# Editing a nanobody against a DUF3158 family protein

The starting design is a 119-residue nanobody that sits with all three CDR loops against its target, a DUF3158 family protein or one domain of it.

Target: MNEFYKDEYANTLSSTDYQFAKQHLSLKGLLKPFKGKGEYEILLQEIESHLSRLENIAERLINDTRDKLPIKYLPFYLKKRRLSNGSVYLSWKYKKIVIVDGKTSRTEIEGKRLILDALEQNNLSHEDKNFIRQLEIDRLTLNFQMRVCIRIRHLINEMLPKFDELNTN

Starting design: QVKLQESGGGLVQPGGSLRLSCASSVPLDYIFSVGWYRQAPGKQRELVAGIGAFGRTVYADSVKGRFTISRDDAKNTVFLQMNSLTTEDTAVYYCNAAVFVEDGFRNYWGQGTQVTVSS

Co-folded model of the target and the binder:
Amino acid sequence: MNEFYKDEYANTLSSTDYQFAKQHLSLKGLLKPFKGKGEYEILLQEIESHLSRLENIAERLINDTRDKLPIKYLPFYLKKRRLSNGSVYLSWKYKKIVIVDGKTSRTEIEGKRLILDALEQNNLSHEDKNFIRQLEIDRLTLNFQMRVCIRIRHLINEMLPKFDELNTN
Amino acid sequence: QVKLQESGGGLVQPGGSLRLSCASSVPLDYIFSVGWYRQAPGKQRELVAGIGAFGRTVYADSVKGRFTISRDDAKNTVFLQMNSLTTEDTAVYYCNAAVFVEDGFRNYWGQGTQVTVSS
Repeated sequence: MNEFYKDEYANTLSSTDYQFAKQHLSLKGLLKPFKGKGEYEILLQEIESHLSRLENIAERLINDTRDKLPIKYLPFYLKKRRLSNGSVYLSWKYKKIVIVDGKTSRTEIEGKRLILDALEQNNLSHEDKNFIRQLEIDRLTLNFQMRVCIRIRHLINEMLPKFDELNTN
Repeated sequence: QVKLQESGGGLVQPGGSLRLSCASSVPLDYIFSVGWYRQAPGKQRELVAGIGAFGRTVYADSVKGRFTISRDDAKNTVFLQMNSLTTEDTAVYYCNAAVFVEDGFRNYWGQGTQVTVSS
């Protein structure tokens, strides 16, 4: 936990959230002999529950970065995107300057380039740079966890009908 | 284009005060961070004070407690209040704005304003 920020900063991917997620998803079930579809169907149910929890954490991260931090002048913000498979991921969006008349427009950019460039700005305090770094770590971690769960779900859903074919009924 | 116009420089006696202004051609909420830099004759340009997107400020050790950076979004202007000035503060002061554009951050500079502290 970074000591420079208030408890609101600690409400993202905390140790409590990790313990909760750990209780709902285990890979041990994937490394044992097949004893029927029921165990994989239970794993699918656990994956769906974990994905729902990850989405709630994503909403909290978005809200906390906009509402609970002393941020008055943020030219960029986190945005939630929903894929056709129902998963969510977080991306950065920022205000684009229109050269002629000052109109605001928005463009999404991959967070690594935005964050790396921001960390090089001399006008920022060390505390703000550390906050930006931690925020990007949280975004990447959440996106990774969601992606892993979606891929496991896909593989199980692809496999289960093949077992049905062996039953000939 | 982002254009920055400094004003408020001039001649002041030691112990006096000045307020520098940096007017922006674009709204300040498009600007990721603003900084005041100074360059004395024969020296490298150095950061004096900065204010970032999160509202936190940074100051050079030599000006802490004497200088204050602030912003006024309604006026599209960033200020540098300089108190307890000494002859060592004599320099050209430059406003710098970091703005994220399509391919990364771009830094824009004003033309500078002279601050001279002498008896």

Numbering is sequential along each chain, without an antibody numbering scheme. The binder's Phe32 (CDR1) lies against target Phe76, Ala118 and Leu124, its Phe54 (CDR2) against target Ile71, Phe131 and Ile132, and its Phe100 (CDR3) against target Tyr94, Ile109 and Leu114. Binder Ser33, Tyr37 and Asn96 hydrogen-bond to target Asn123.

Every structure and outcome here comes from a prediction model, with no binding measured. Each candidate edits the binder and is compared with the baseline, the best design so far.

## Candidate 1

Q: Val101 in CDR3 has no lasting contact with the target. What does Val101→Phe do?

A: The predicted effect is neutral, and the baseline stays. The ring finds no steady partner either, so its added surface probably goes unused.

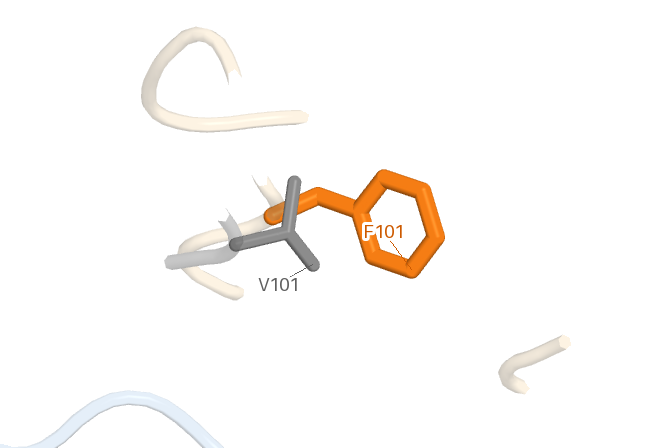
Val101→Phe, with no target residue near enough to draw; close-ups show old side chains gray, new ones orange and target residues blue. Each close-up shows one of several predicted models, with close polar atoms joined by dashes; the description keeps to bonds found in a majority of the models.

## Candidate 2

Q: In CDR2, Gly50 grazes target Asn123, Gly52 grazes target Leu124, and Phe54 rests in a largely hydrophobic patch beside target Asp128. How do Gly50→Leu, Gly52→Lys and Phe54→Glu fare?

A: The candidate scores below the baseline and is dropped. The model cannot place it reliably. Glutamate may suit neither the greasy patch nor the neighboring acid, and the glycine sites may lack room for long side chains.

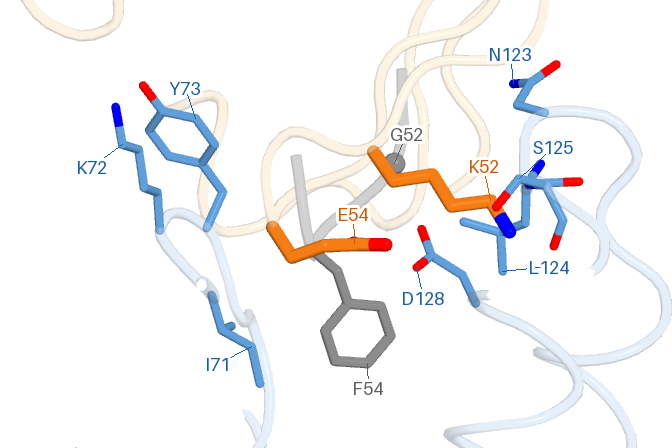
Phe54→Glu and Gly52→Lys overlaid on the baseline pose, with target Ile71, Leu124 and Asp128.

## Candidate 3

Q: Phe105 in CDR3 lies against target Leu114, Asp117, Ala118 and Gln121. What follows from Phe105→Leu?

A: The predicted effect is positive, and this becomes the baseline. Leu105 keeps contact with target Asp117 and Gln121 and adds a backbone hydrogen bond to Asp117, while binder Phe100 reaches target Phe76. The smaller side chain may let the loop settle more snugly.

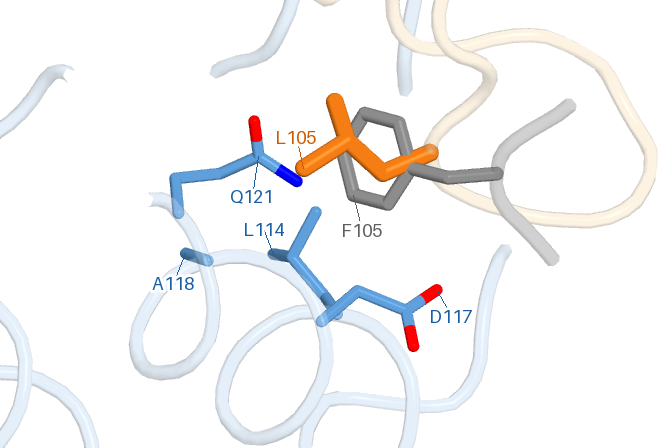
Phe105→Leu with target Leu114, Asp117, Ala118 and Gln121.

## Candidate 4

Q: In CDR1, Asp29 leans on target Tyr73 and Gly35 brushes target Asn123; Phe54 meets target Leu74, Asp128, Phe131 and Ile132. What about Asp29→Phe, Gly35→Pro and Phe54→Ile?

A: The calculation strongly disfavors the set, so it is discarded. No dependable arrangement emerges. Proline could distort the strand at 35, or isoleucine could fill the patch poorly.

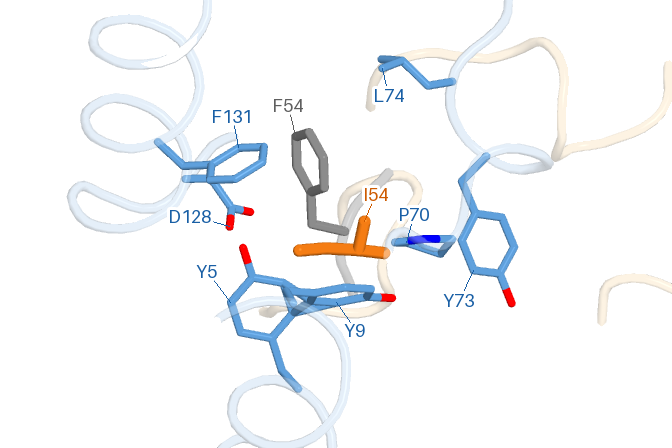
Phe54→Ile overlaid on the baseline pose, with target Pro70, Leu74 and Phe131.

## Candidate 5

Q: Ile31 and Val34 in CDR1 have, respectively, no steady partner and a faint contact with target Asn123; Ala98 in CDR3 skims target Gln121. Do Ile31→Gln, Val34→Ala and Ala98→Thr matter?

A: They score far below the baseline and are dropped. The binder's placement becomes uncertain. Such sparse contacts do not explain the loss, though Ile31 or Val34 may support the loop from within.

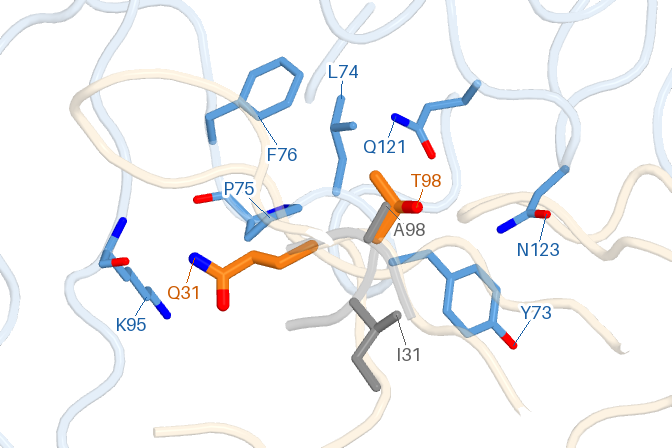
Ile31→Gln and Ala98→Thr overlaid on the baseline pose, with target Pro75, Phe76 and Gln121.

## Candidate 6

Q: In CDR2, Gly55 has no regular partner and Arg56 forms salt bridges with target Glu127 and Asp128. Phe100 contacts target Pro75, Phe76 and Leu114. What comes of Gly55→Ala, Arg56→Ser and Phe100→Gly?

A: The candidate scores level with the baseline, which stays. Ser56 hydrogen-bonds to target Asp128, Ala55 remains unengaged, and Gly100 only skims the surface. New contacts from binder Phe54 to target Ile71 and binder Leu105 to target Leu114 may offset the losses.

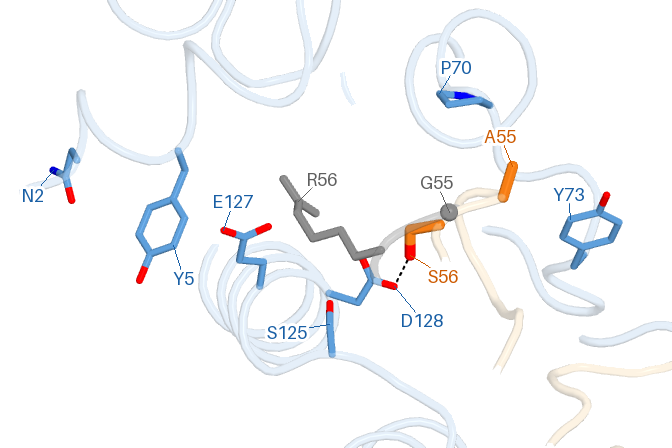
Arg56→Ser and Gly55→Ala with target Tyr5, Glu127 and Asp128.

## Candidate 7

Q: Gly50 and Ile51 in CDR2 lightly touch target Asn123, and Asn96 in CDR3 hydrogen-bonds to it. How do Gly50→Leu, Ile51→Val and Asn96→Tyr fare?

A: They are predicted to destabilize the complex greatly and are not kept. The model settles on no clear arrangement. Two bulkier side chains could crowd target Asn123 and remove one of its hydrogen bonds.

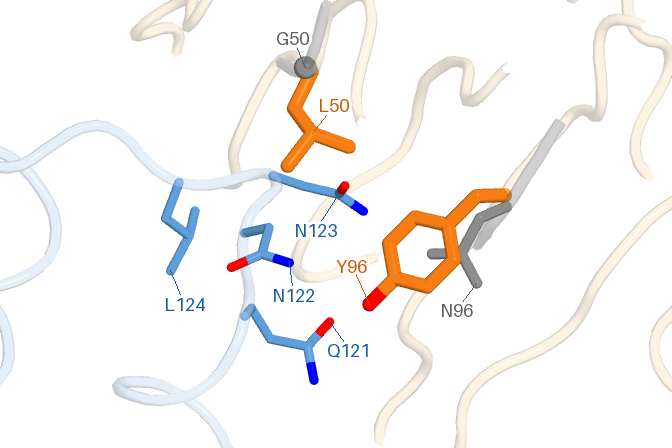
Asn96→Tyr and Gly50→Leu overlaid on the baseline pose, with target Gln121, Asn123 and Leu124.

## Candidate 8

Q: Ser33 hydrogen-bonds to target Asn123, Phe100 rests on target Pro75, Phe76 and Leu114, and Glu102 in CDR3 grazes target Tyr94 and Lys96. What do Ser33→Asn, Phe100→Glu and Glu102→Lys do?

A: The predicted effect is strongly negative, and the baseline stands. Docking is unreliable. Since the candidate with Gly100 holds level, losing the ring seems an insufficient explanation. A charge in that hydrophobic site, lysine near target Lys96, or crowding at 33 could be responsible.

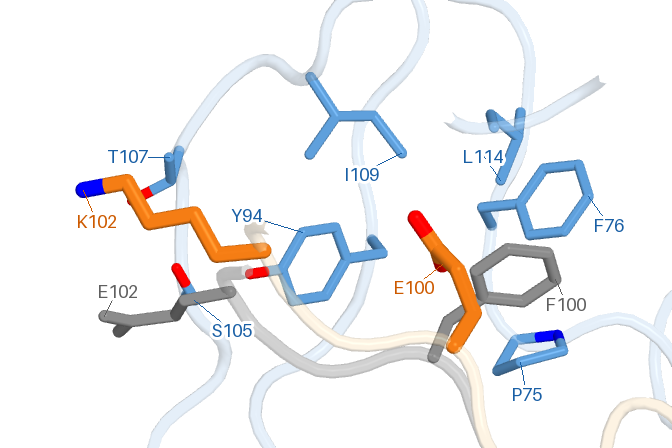
Phe100→Glu and Glu102→Lys overlaid on the baseline pose, with target Phe76, Tyr94 and Leu114.

## Candidate 9

Q: Phe32 contacts target Phe76, Ala118, Gln121, Leu124 and Ile132. Phe100 sits by target Leu114, and Val101 makes a backbone hydrogen bond to target Tyr94. What follows from Phe32→Val, Phe100→Tyr and Val101→Phe?

A: The calculation heavily disfavors them, and they are dropped. No trustworthy complex results. Val101→Phe is neutral alone in candidate 1 and tyrosine preserves the ring at 100, so suspicion falls on valine underfilling the site of Phe32.

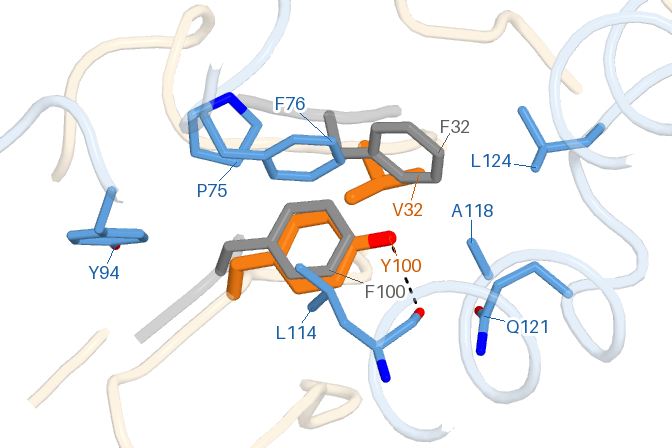
Phe100→Tyr and Phe32→Val with target Phe76, Leu114, Ala118 and Leu124.

## Candidate 10

Q: Asp29 meets target Tyr73, Gly35 brushes target Asn123, and Val99 in CDR3 lies against target Ile97. What about Asp29→Pro, Gly35→Tyr and Val99→Tyr?

A: This candidate scores far below the baseline and is discarded. Its position on the target is unresolved. As in candidate 4, Gly35 is replaced, suggesting little room there, although both candidates also alter Asp29.

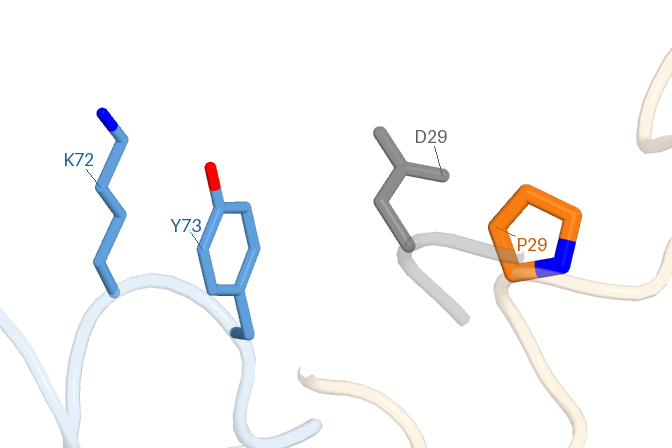
Asp29→Pro with target Lys72 and Tyr73.

## Candidate 11

Q: Asp103 in CDR3 makes glancing contact with target Arg113. What does Asp103→Ala do?

A: The calculation shows no real preference, so the baseline stays. Ala103 has no steady partner, and the lost charge apparently contributes little.

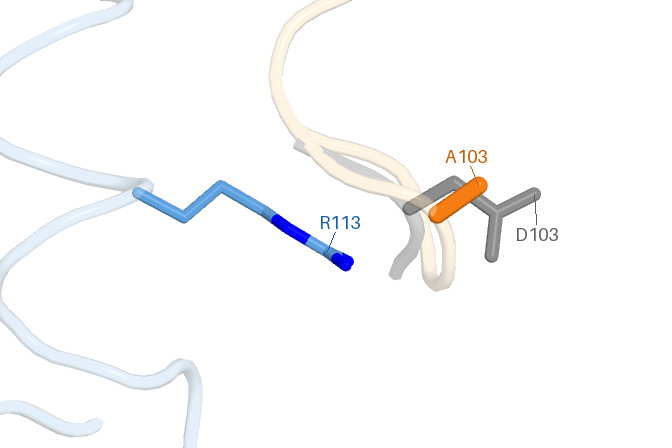
Asp103→Ala with target Arg113.

## Candidate 12

Q: Asp29 rests on target Tyr73, Val58 in CDR2 on target Asn123 and Ser125, and Phe100 on target Pro75, Phe76 and Leu114. How do Asp29→Lys, Val58→Asn and Phe100→Tyr fare?

A: They are predicted to stabilize the complex and become the baseline. Asn58 hydrogen-bonds to the backbone of target Asn122 and Leu124. Tyr100 keeps the ring's contacts, adds target Tyr94, and hydrogen-bonds to the backbone of target Leu114 and Ile97, the latter through its own backbone. Lys29 only grazes target Tyr73. Satisfying backbone polar groups plausibly helps, though no edit is isolated.

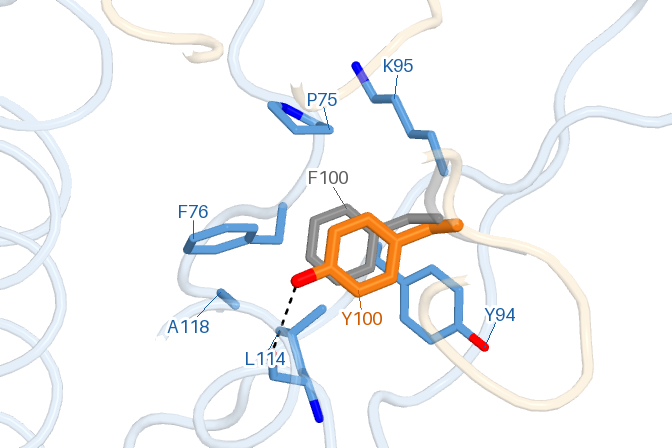
Phe100→Tyr with target Pro75, Phe76, Tyr94 and Leu114.

## Candidate 13

Q: In CDR3, Ala98 skims target Gln121, Asn107 hydrogen-bonds to it, and Glu102 forms a salt bridge with target Lys96. What comes of Ala98→Thr, Glu102→Trp and Asn107→Leu?

A: The predicted effect is negative, and the edits are dropped. Thr98 presses on target Gln121, Leu107 merely brushes it, and Trp102 lies against target Lys96. This packing probably fails to repay the lost salt bridge and hydrogen bond.

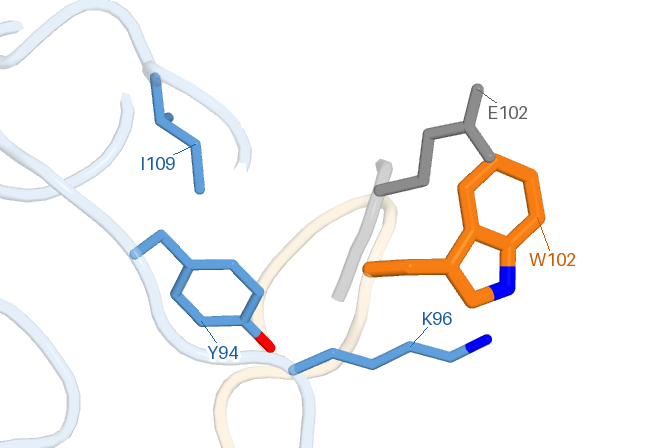
Glu102→Trp with target Tyr94, Lys96 and Ile109.

## Candidate 14

Q: Ser33 hydrogen-bonds to target Gln121 and Asn123, Val34 grazes target Asn123, and Ala53 in CDR2 skims target Ile71, Tyr73 and Leu124. What do Ser33→Ala, Val34→Met and Ala53→Val do?

A: The calculation favors them, giving a new baseline. Ala33 still touches target Asn123 without the hydrogen bonds, Met34 remains peripheral, and Val53 reaches target Pro70. Binder Phe32 trades target Pro75 for Leu74 and Ile132. Better hydrophobic fit may outweigh the contacts lost.

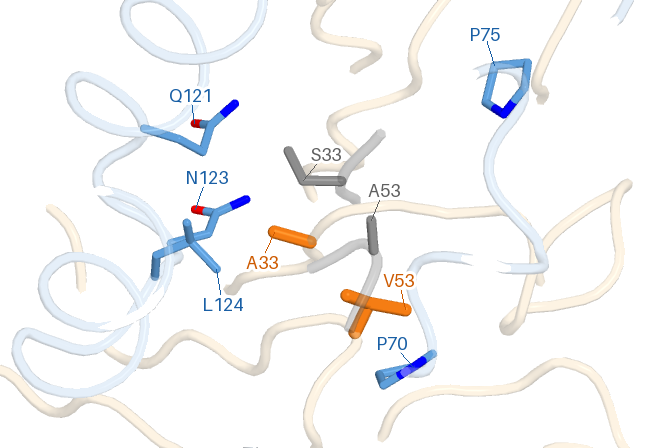
Ser33→Ala and Ala53→Val with target Pro70, Gln121 and Asn123.

## Candidate 15

Q: Gly52 brushes target Asn123, Leu124 and Asp128. In CDR3, Asp103 makes a backbone hydrogen bond to target Arg113, and Gly104 grazes target Tyr94 and Asp117. What about Gly52→Ser, Asp103→Ala and Gly104→Glu?

A: The candidate scores above the baseline and replaces it. Ser52 hydrogen-bonds to target Asp128, Ala103 nestles against target Tyr94 and Ile109, and Glu104 only skims target Asp117. The new bond and packing may outweigh hydrogen bonds lost at binder Tyr37, Val101 and position 103. Asp103→Ala is neutral alone in candidate 11, so any benefit from it likely depends on context.

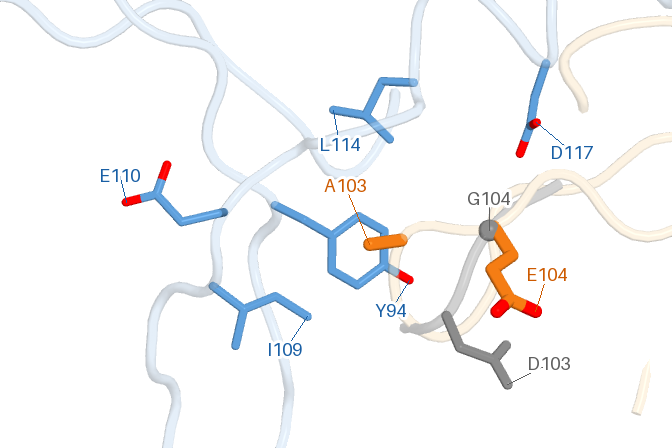
Asp103→Ala and Gly104→Glu, the old binder overlaid on the new pose, with target Tyr94, Ile109 and Asp117.

## Candidate 16

Q: Ser52 hydrogen-bonds to target Asp128, Arg56 pairs with that acid and bonds to target Tyr5, and Phe54 contacts target Pro70, Ile71, Phe131 and Ile132. What follows from Ser52→Gly, Phe54→Tyr and Arg56→Gly?

A: The predicted effect is strongly negative, so the baseline stays. Neither glycine bonds to target Asp128, and Tyr54 gains target Tyr9 but loses Ile71 and Ile132. Leaving the acid without these partners while displacing the ring probably accounts for the loss.

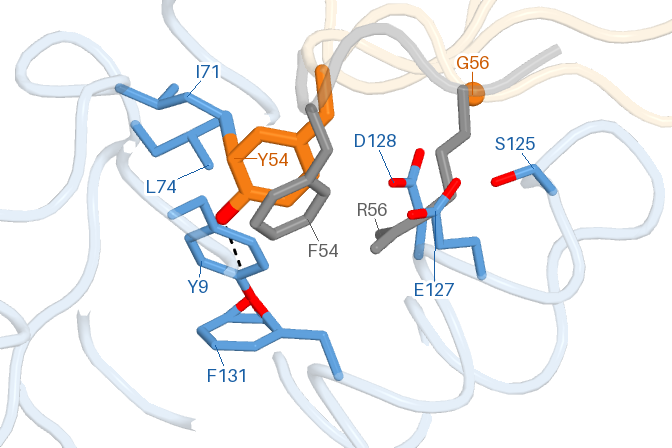
Phe54→Tyr and Arg56→Gly with target Tyr9, Ile71, Asp128 and Phe131.

## Candidate 17

Q: Arg56 engages target Tyr5, Glu127 and Asp128, Val99 now lacks a steady partner, and Asn107 grazes target Gln121. How do Arg56→Thr, Val99→Leu and Asn107→Asp fare?

A: They score about even with the baseline and are not adopted. Thr56 hydrogen-bonds to target Asp128, Asp107 bonds to target Gln121, and Leu99 stays unengaged. As with Ser56, a hydroxyl may largely stand in for the salt bridge.

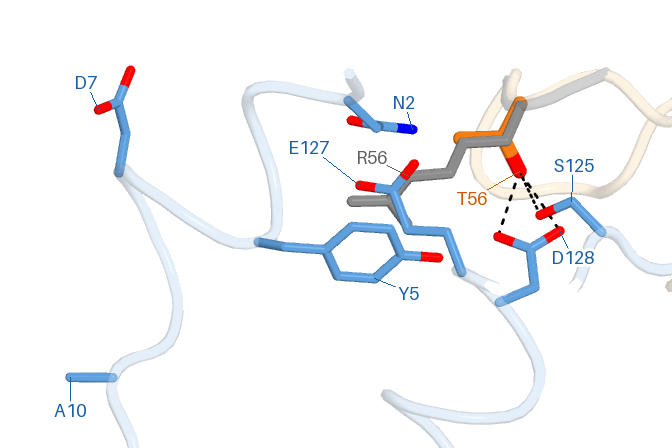
Arg56→Thr with target Asn2, Tyr5 and Asp128.

## The resulting design

Candidate 15 is the best overall, scoring far above the start with a confidently predicted interface. It carries Asp29→Lys, Ser33→Ala, Val34→Met, Gly52→Ser, Ala53→Val, Val58→Asn, Phe100→Tyr, Asp103→Ala, Gly104→Glu and Phe105→Leu.

Final design: QVKLQESGGGLVQPGGSLRLSCASSVPLKYIFAMGWYRQAPGKQRELVAGISVFGRTNYADSVKGRFTISRDDAKNTVFLQMNSLTTEDTAVYYCNAAVYVEAELRNYWGQGTQVTVSS

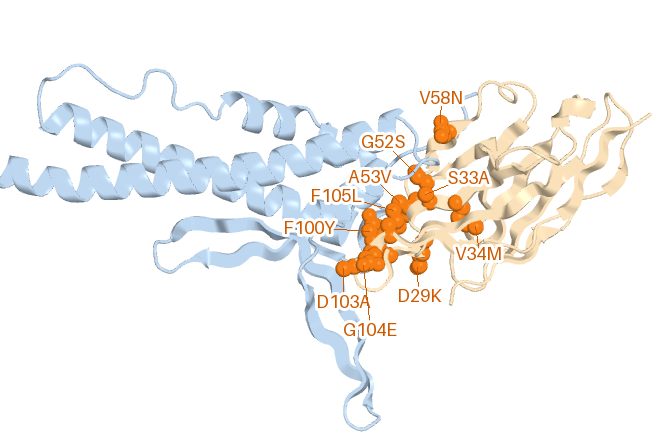
The final complex, target pale blue and binder pale orange, with side chains that differ from the start as orange spheres.

## What this target wants

The predictions favor phenylalanines at binder positions 32 and 54, covering the hydrophobic surface around target Leu74, Leu124, Phe131 and Ile132, with Val53 against target Pro70. In CDR3 they favor leucine at 105, the only gain traced to a single edit, and designs with Tyr100, which offers both packing and a hydrogen bond at target Leu114.

The favored polar contacts are hydrogen-bond donors at binder positions 52 and 56 for target Asp128, Asn58 for the target backbone at Asn122, Asn96 for target Asn123, and Glu102 opposite target Lys96.

The calculation disfavors candidates that enlarge binder positions 35 or 50, shrink 32, replace Phe54, put an acid at 54 or 100, or remove the acid at 102. These warnings all come from combined edits, so each individual cause remains an inference.